Trials of a minibinder against a Fluviicoccus polyketide cyclase family protein

The target is a polyketide cyclase/dehydrase/lipid transport protein from Fluviicoccus.

Target sequence: MAVVESKQFIHAPRDEVYQVAQALDEYARWDAAAPSMSLAVPQDGIRVGQQLRVRDRSGFNLVLEYIQVSTQSTSVKMVSGPFFIDRFAGSWLFEDRNGITFARFKYVLTLKKWMLPWLTEYLAGWWLQKQTDKRLLALKTWCESRRSGQPVLFHPASPCSKA

Starting binder sequence: MDEFFDLLMAGLFEIVKARAKRNGNDEISRRFGSKEEFIAYVKEKFEAGDPDALEELAREMREAYDA

Co-folded model of the target and the binder:
Amino acid sequence: MAVVESKQFIHAPRDEVYQVAQALDEYARWDAAAPSMSLAVPQDGIRVGQQLRVRDRSGFNLVLEYIQVSTQSTSVKMVSGPFFIDRFAGSWLFEDRNGITFARFKYVLTLKKWMLPWLTEYLAGWWLQKQTDKRLLALKTWCESRRSGQPVLFHPASPCSKA
Amino acid sequence: MDEFFDLLMAGLFEIVKARAKRNGNDEISRRFGSKEEFIAYVKEKFEAGDPDALEELAREMREAYDA
């Protein structure tokens, strides 16, 4: 089983960072490798049991299911995906740390038995760690660049001021 | 799927080939002249719906590595 984890401090408010991370239709703005994503039942939004269809540029087609959604974290598992993958799961956690955000991305991957996982999962873990680090750094850069280019205050009109 | 799958299969091929050669076994390198030929074979057998060929290949790769 390949397990990867990436952590960053992001100099932006937690609610703002979480809102960016949940804005599926805007992923390409901050993640250069952003896949195409759509919800199975778009009118329901992100909720436990909702499914997310993911198609990336490498032809990687996944159906994920949200298994945990809160104000600070989101977790998913693969319910359908590439023929060589056995299991995939991921979580994003965002904590407030005295006005800045601690972000943690975590992923778990297992490969089919005929893939020789005793060797290929090591390679997959290395690759997934690199991709995860790049994605979290891109999120950090985007959120921090928005603050430096514009005075942003937590006033009531901001997206994070609503329930 | 092509980039990630190709990465994994290329890595598997090169590692097993190098390990088998240290053990005096060049059967894998004789059967597949390159990682590209190995990857093409795996994709062909998957697309043909031939799980027995994939399992046989996996057994052969494991044996070459362990020898």

All structures and binding outcomes here are computational predictions, and none has been measured.

The first trial makes the swap F5Y in the binder's first helix, and predicted affinity falls against the starting design, our initial reference. Tyrosine keeps the contacts with target F83 and F84 but loses M115. Its added hydroxyl is probably a poor match for these oily neighbors.

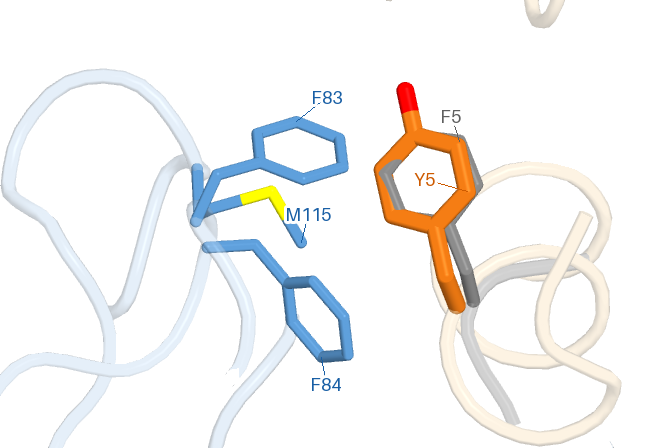
Binder swap F5Y beside target F83, F84 and M115, with the old side chain gray, the new one orange and target residues blue. Only one of the repeated predictions is pictured each time, with dashes for its possible hydrogen bonds; the text goes by what most predictions agree on, which may be fewer bonds.

The next trial, L7F, is favored by the calculation. Leucine at this first-helix position reaches only target W127, whereas phenylalanine meets L123, W126 and W127. The broader ring plausibly covers more of this aromatic stretch of target helix. Binder E3 also gains contact with target W127, and binder L8 with target L111. This design becomes the reference.

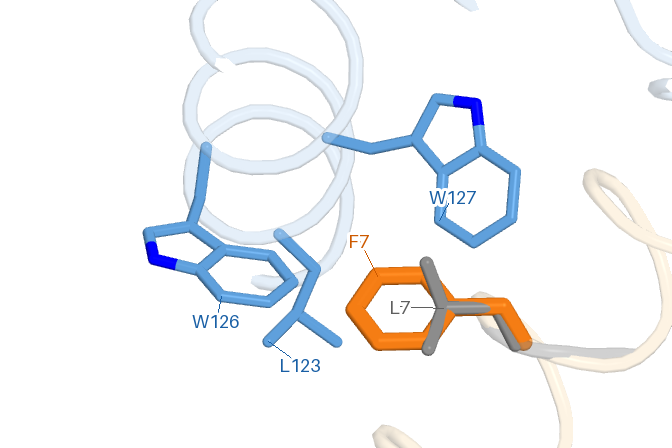
Binder swap L7F with target L123, W126 and W127.

Pairing D2S with K43E leaves computed binding about level. The aspartate only grazes target G59, while serine rests against target F60. Binder position 43, in the third helix, has no lasting target contact with either charge. Neither swap is kept.

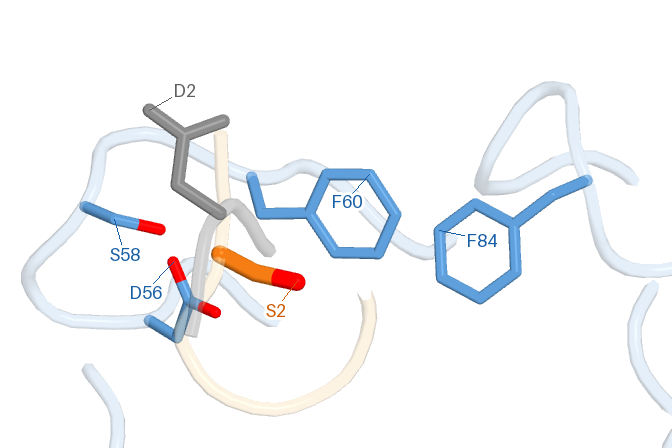
Binder swap D2S with target D56, S58, F60 and F84.

When D2S comes with F46G, predicted affinity rises. Serine now hydrogen-bonds to target S58. Glycine gives up most of the third helix's contact with target F83, while binder F5 loses target M115, and binder A58 and M61 lose target L116. These losses do not explain a gain. The previous trial hints that removing the ring matters more than adding serine, but neither swap is isolated. Both enter the reference.

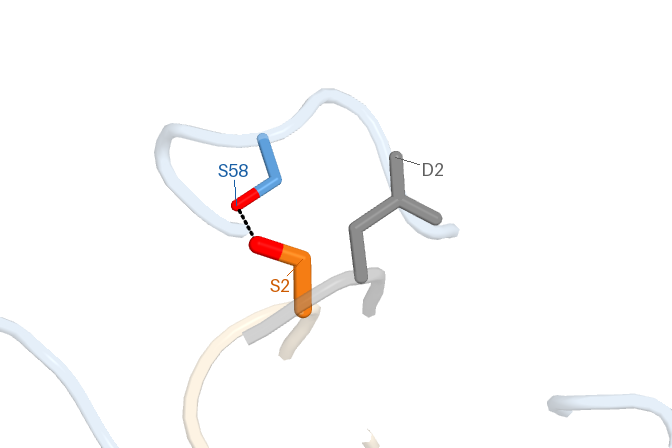
Binder swap D2S with target S58.

With M1F and L8I, computed binding goes down sharply. At the binder's tip, phenylalanine keeps the backbone hydrogen bond to target D56 and trades target F84 for contacts including L62 and I85. In the first helix, L8 nestles among target F84, L111, M115, L123 and A124, but isoleucine reaches only T120 and A124. Branching close to the backbone may spoil that fit, though M1F could share the blame.

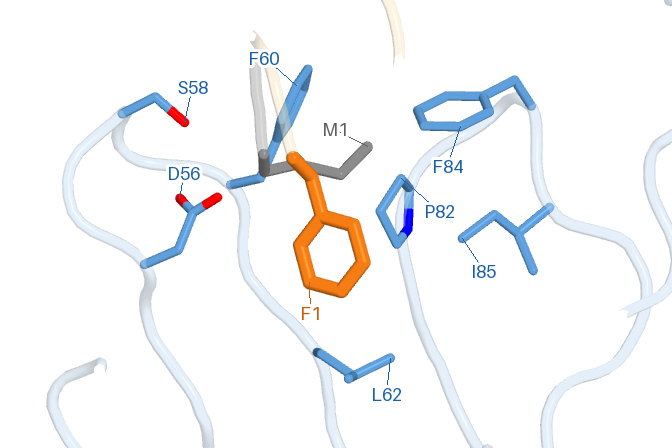
Binder swap M1F with target D56, S58, F60, L62, P82, F84 and I85.

The combination of S2T and G46D is disfavored by the calculation. Threonine touches target F60 but lacks serine's hydrogen bond to target S58. Aspartate brings a charge against target F83, whose ring cannot compensate it. Either change could outweigh the contact that binder F5 regains with target M115.

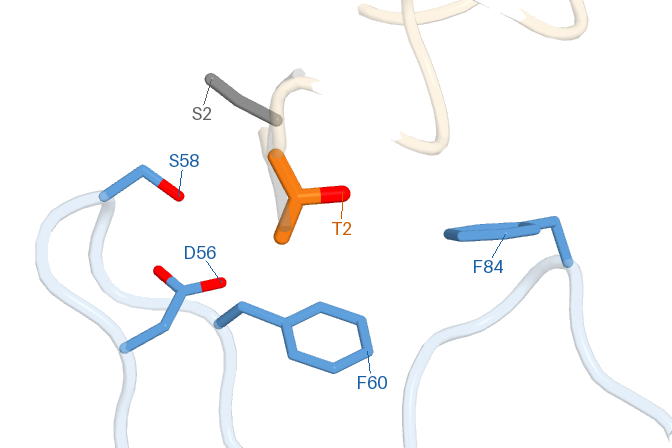
Binder swap S2T with target D56, S58, F60 and F84.

Predicted affinity rises with E47L and P51M. In the third helix, a glutamate that only skims target F83 becomes a leucine that lies against it. In the fourth, methionine reaches target W114, with which proline has no stable contact. Both put nonpolar side chains on aromatic rings, a likely source of the gain, though their shares are unknown. The reference takes both.

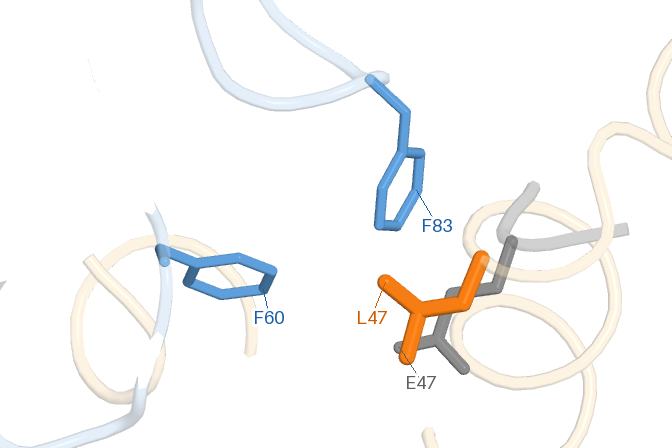
Binder swap E47L with target F60 and F83.

Trying S2D with K43R makes little difference to computed binding. Serine only brushes the target in this reference, and aspartate makes a backbone hydrogen bond to target S58 while touching S58 and F60. Arginine, like lysine, stays at the fringe of target F83. Serine thus seems dispensable, but the reference stands.

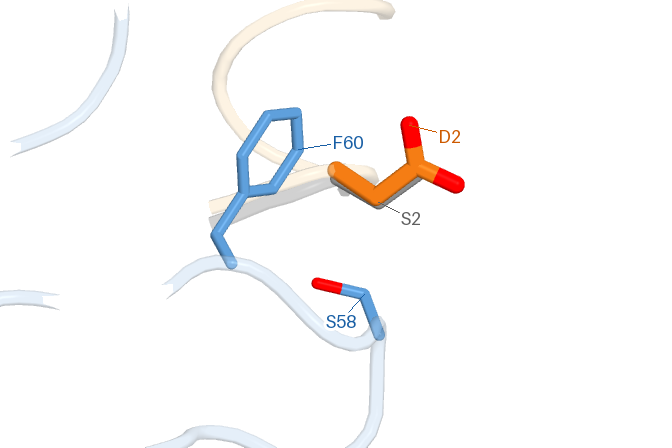
Binder swap S2D with target S58 and F60.

The single swap L12I lowers predicted affinity. Leucine in the first helix spans target L116 and T120, and isoleucine retains only T120. Since the two are the same size and similarly hydrophobic, shape is the likely cause.

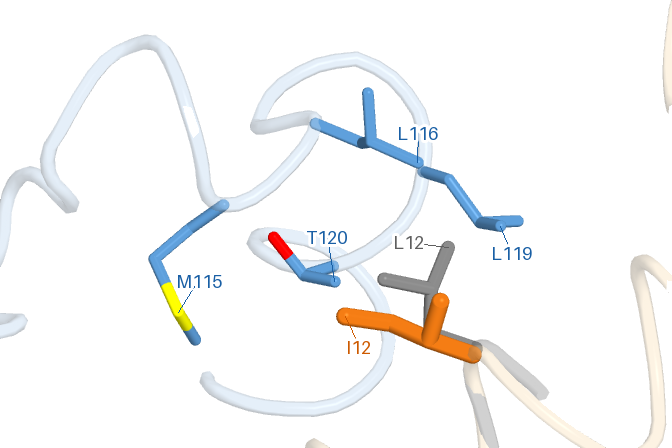
Binder swap L12I with target M115, L116, L119 and T120.

Introducing F5W and L8F together is strongly disfavored by the calculation. Tryptophan adds target F60 and M115, but phenylalanine at position 8 loses target F84, L111 and M115. Binder F4 also parts from target L109 and A124, and binder M1 from target P82. Two enlarged side chains on one helix face may keep it from seating properly.

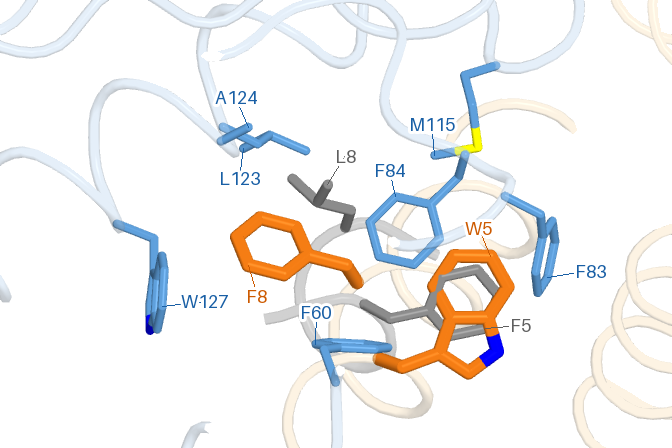
Binder swaps L8F and F5W with target F60, F83, F84, M115, L123, A124 and W127.

After F5I and R62K, predicted affinity is essentially unchanged. Isoleucine preserves the contacts with target F83 and F84, suggesting that position 5 can do without a ring if it stays nonpolar. In the fourth helix, lysine makes the same glancing approach to target L116 and W118 as arginine. Binder M51 loses target W114, and the pair is not retained.

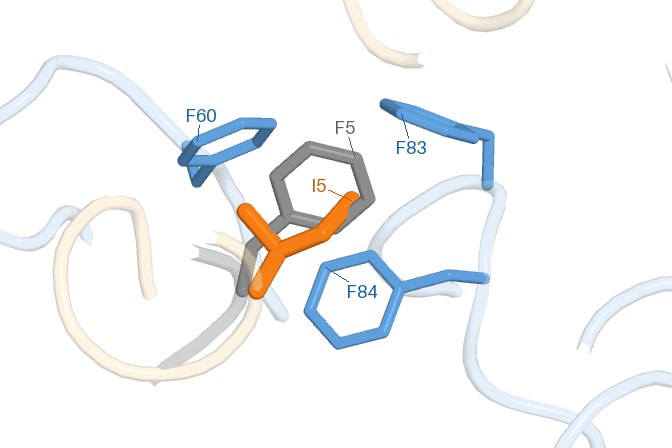
Binder swap F5I with target F60, F83 and F84.

The swap E3Y leaves computed binding roughly where it is. Glutamate and tyrosine both lean on target W127 from the first helix, so the ring finds no new partner. The reference keeps E3.

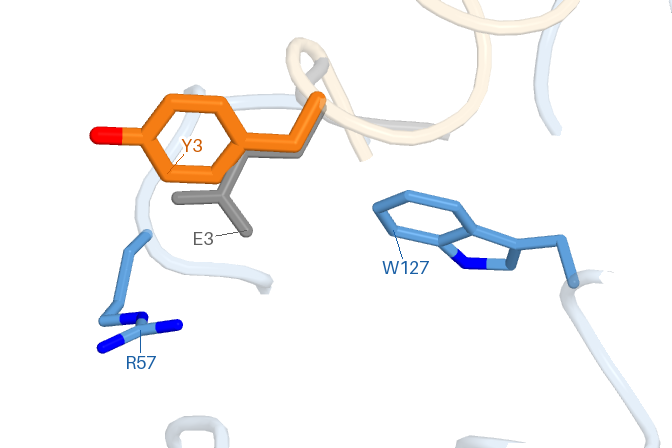
Binder swap E3Y with target R57 and W127.

Predicted affinity falls steeply with M9W and M51V. Tryptophan in the first helix contacts target M115, just as methionine does. The short valine cannot reach target W114, and binder V42 loses that residue too, though binder L8 gains target T120. Uncovering W114 may contribute, but M51 lost that contact in the F5I trial without a net penalty, so bulk at position 9 is also suspect.

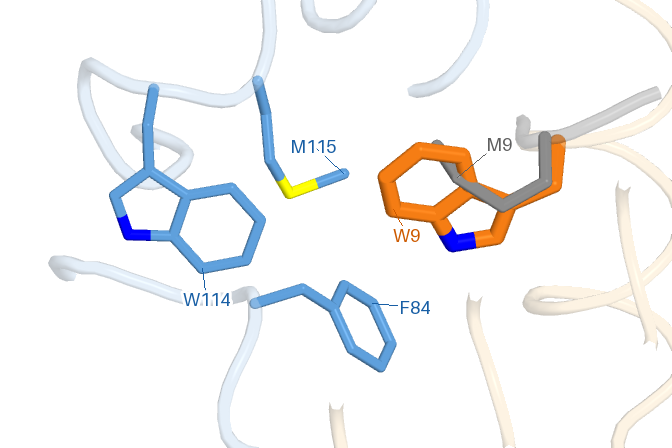
Binder swap M9W with target F84, W114 and M115.

With L12K, computed binding goes down. Lysine still touches target L116 and T120, so the contacts alone do not explain the drop. Its charge is probably costly in this largely nonpolar setting. Taken with L12I, this suggests that both shape and chemistry count here.

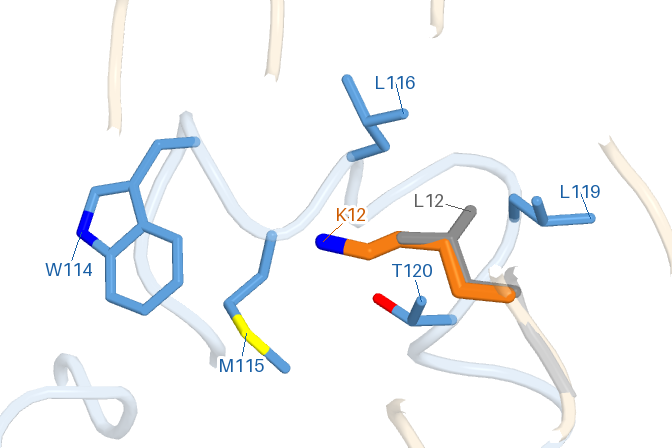
Binder swap L12K with target W114, M115, L116, L119 and T120.

The calculation disfavors L8A combined with R62N. Alanine gives up leucine's hydrophobic cluster and only just reaches target T120 and L123. Asparagine gains contact with target L116 and a hydrogen bond to target W118, while binder F4 and F5 pick up target L111 and M115, respectively. These additions apparently cannot make up for the space leucine vacates.

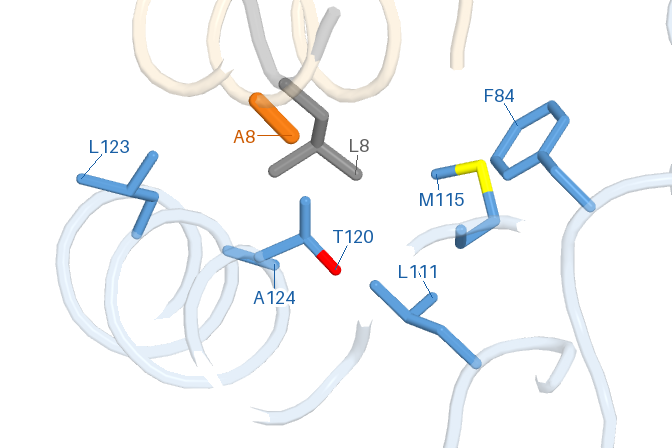
Binder swap L8A with target F84, L111, M115, T120, L123 and A124.

Predicted affinity holds about steady with F4M and M51W. Methionine in the first helix keeps target L109 and W127 but loses F84 and A124. Tryptophan at position 51 keeps target W114 and adds F83. A loss and a gain may cancel, or both swaps may be harmless. Neither is carried forward.

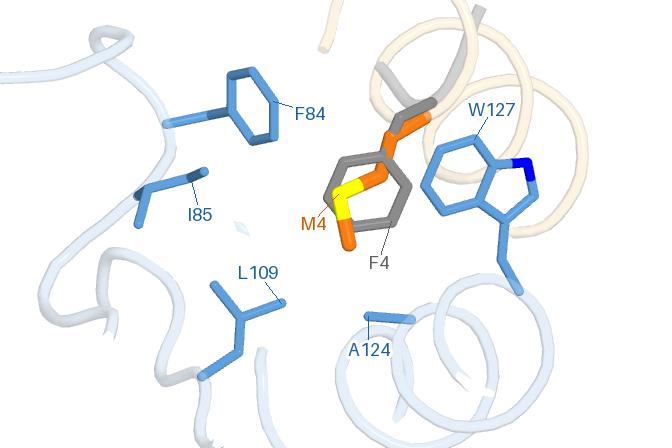
Binder swap F4M with target F84, I85, L109, A124 and W127.

Combining M1V and M9F sends computed binding far down. Valine keeps the backbone hydrogen bond to target D56 but loses P82 and I85 while gaining F84. Phenylalanine adds target F84 alongside M115. Binder L8 loses target M115, binder V42 moves from target W114 to F83, and binder L47 loses F83. The ring at position 9 may displace its neighbors, though the shortened tip could also matter.

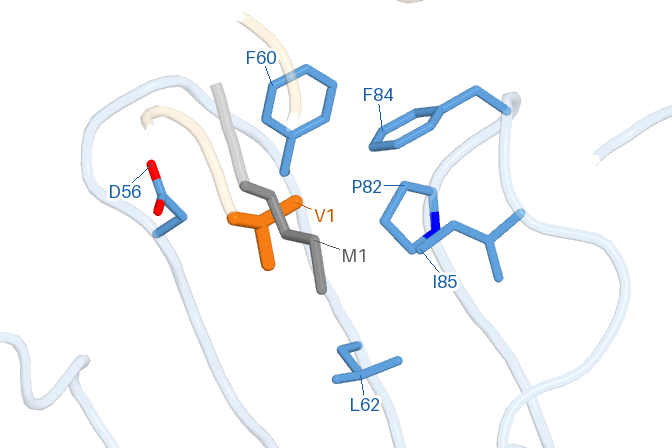
Binder swap M1V with target D56, F60, L62, P82, F84 and I85.

With K43F and L54W, predicted affinity falls by a wide margin. Phenylalanine makes fuller contact with target F83, and tryptophan in the fourth helix meets target W114 as leucine does. Binder F5 and M61 regain target M115 and L116, respectively, but binder A58 loses target W114 and binder M1 loses target F60 and P82. The extra bulk may shift the binder into a poorer position.

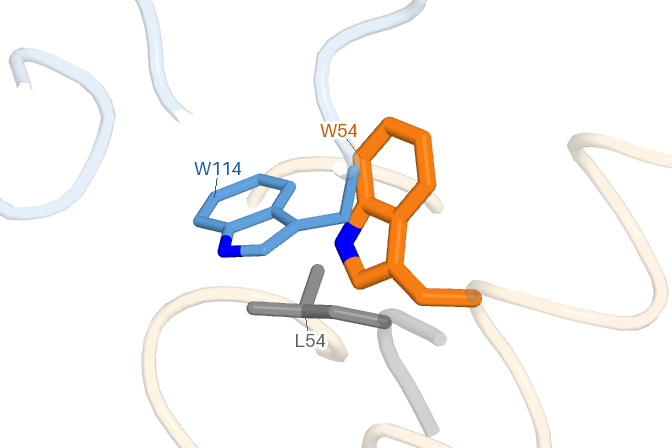
Binder swap L54W with target W114.

The best design overall carries D2S, L7F, F46G, E47L and P51M. Its predicted binding is far better than the starting design's, and its interface is modelled with confidence.

Final binder sequence: MSEFFDFLMAGLFEIVKARAKRNGNDEISRRFGSKEEFIAYVKEKGLAGDMDALEELAREMREAYDA

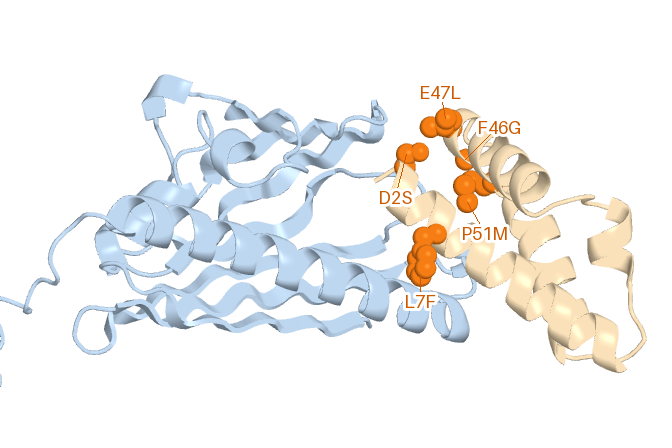
The final complex, with the target pale blue, the binder pale orange and side chains that differ from the start as orange spheres.

The predictions favor a binder that fits nonpolar side chains closely to this target's hydrophobic helices and loops. The first helix carries most of the interface. It does best with phenylalanine at 7 against target L123, W126 and W127, leucine at 8 among target F84, L111, M115, L123 and A124, and leucine at 12 against target L116 and T120. Positions 4 and 5 suit hydrophobic residues, with phenylalanine serving at both. Farther along, leucine at 47 and methionine at 51 are favored as a pair over target F83 and W114, and glycine at 46 belongs to another favored pair. Positions 2, 3 and 62 appear more tolerant.

The predictions argue against tyrosine at binder position 5 and isoleucine or lysine at 12. They also caution against replacing binder M1, L8 or M9, placing a charge at 46, or adding large rings at 43 and 54 together, although this evidence comes from paired swaps. Extra bulk is favored at 7, where it reaches new target surface, but often accompanies a loss when it disturbs neighboring contacts.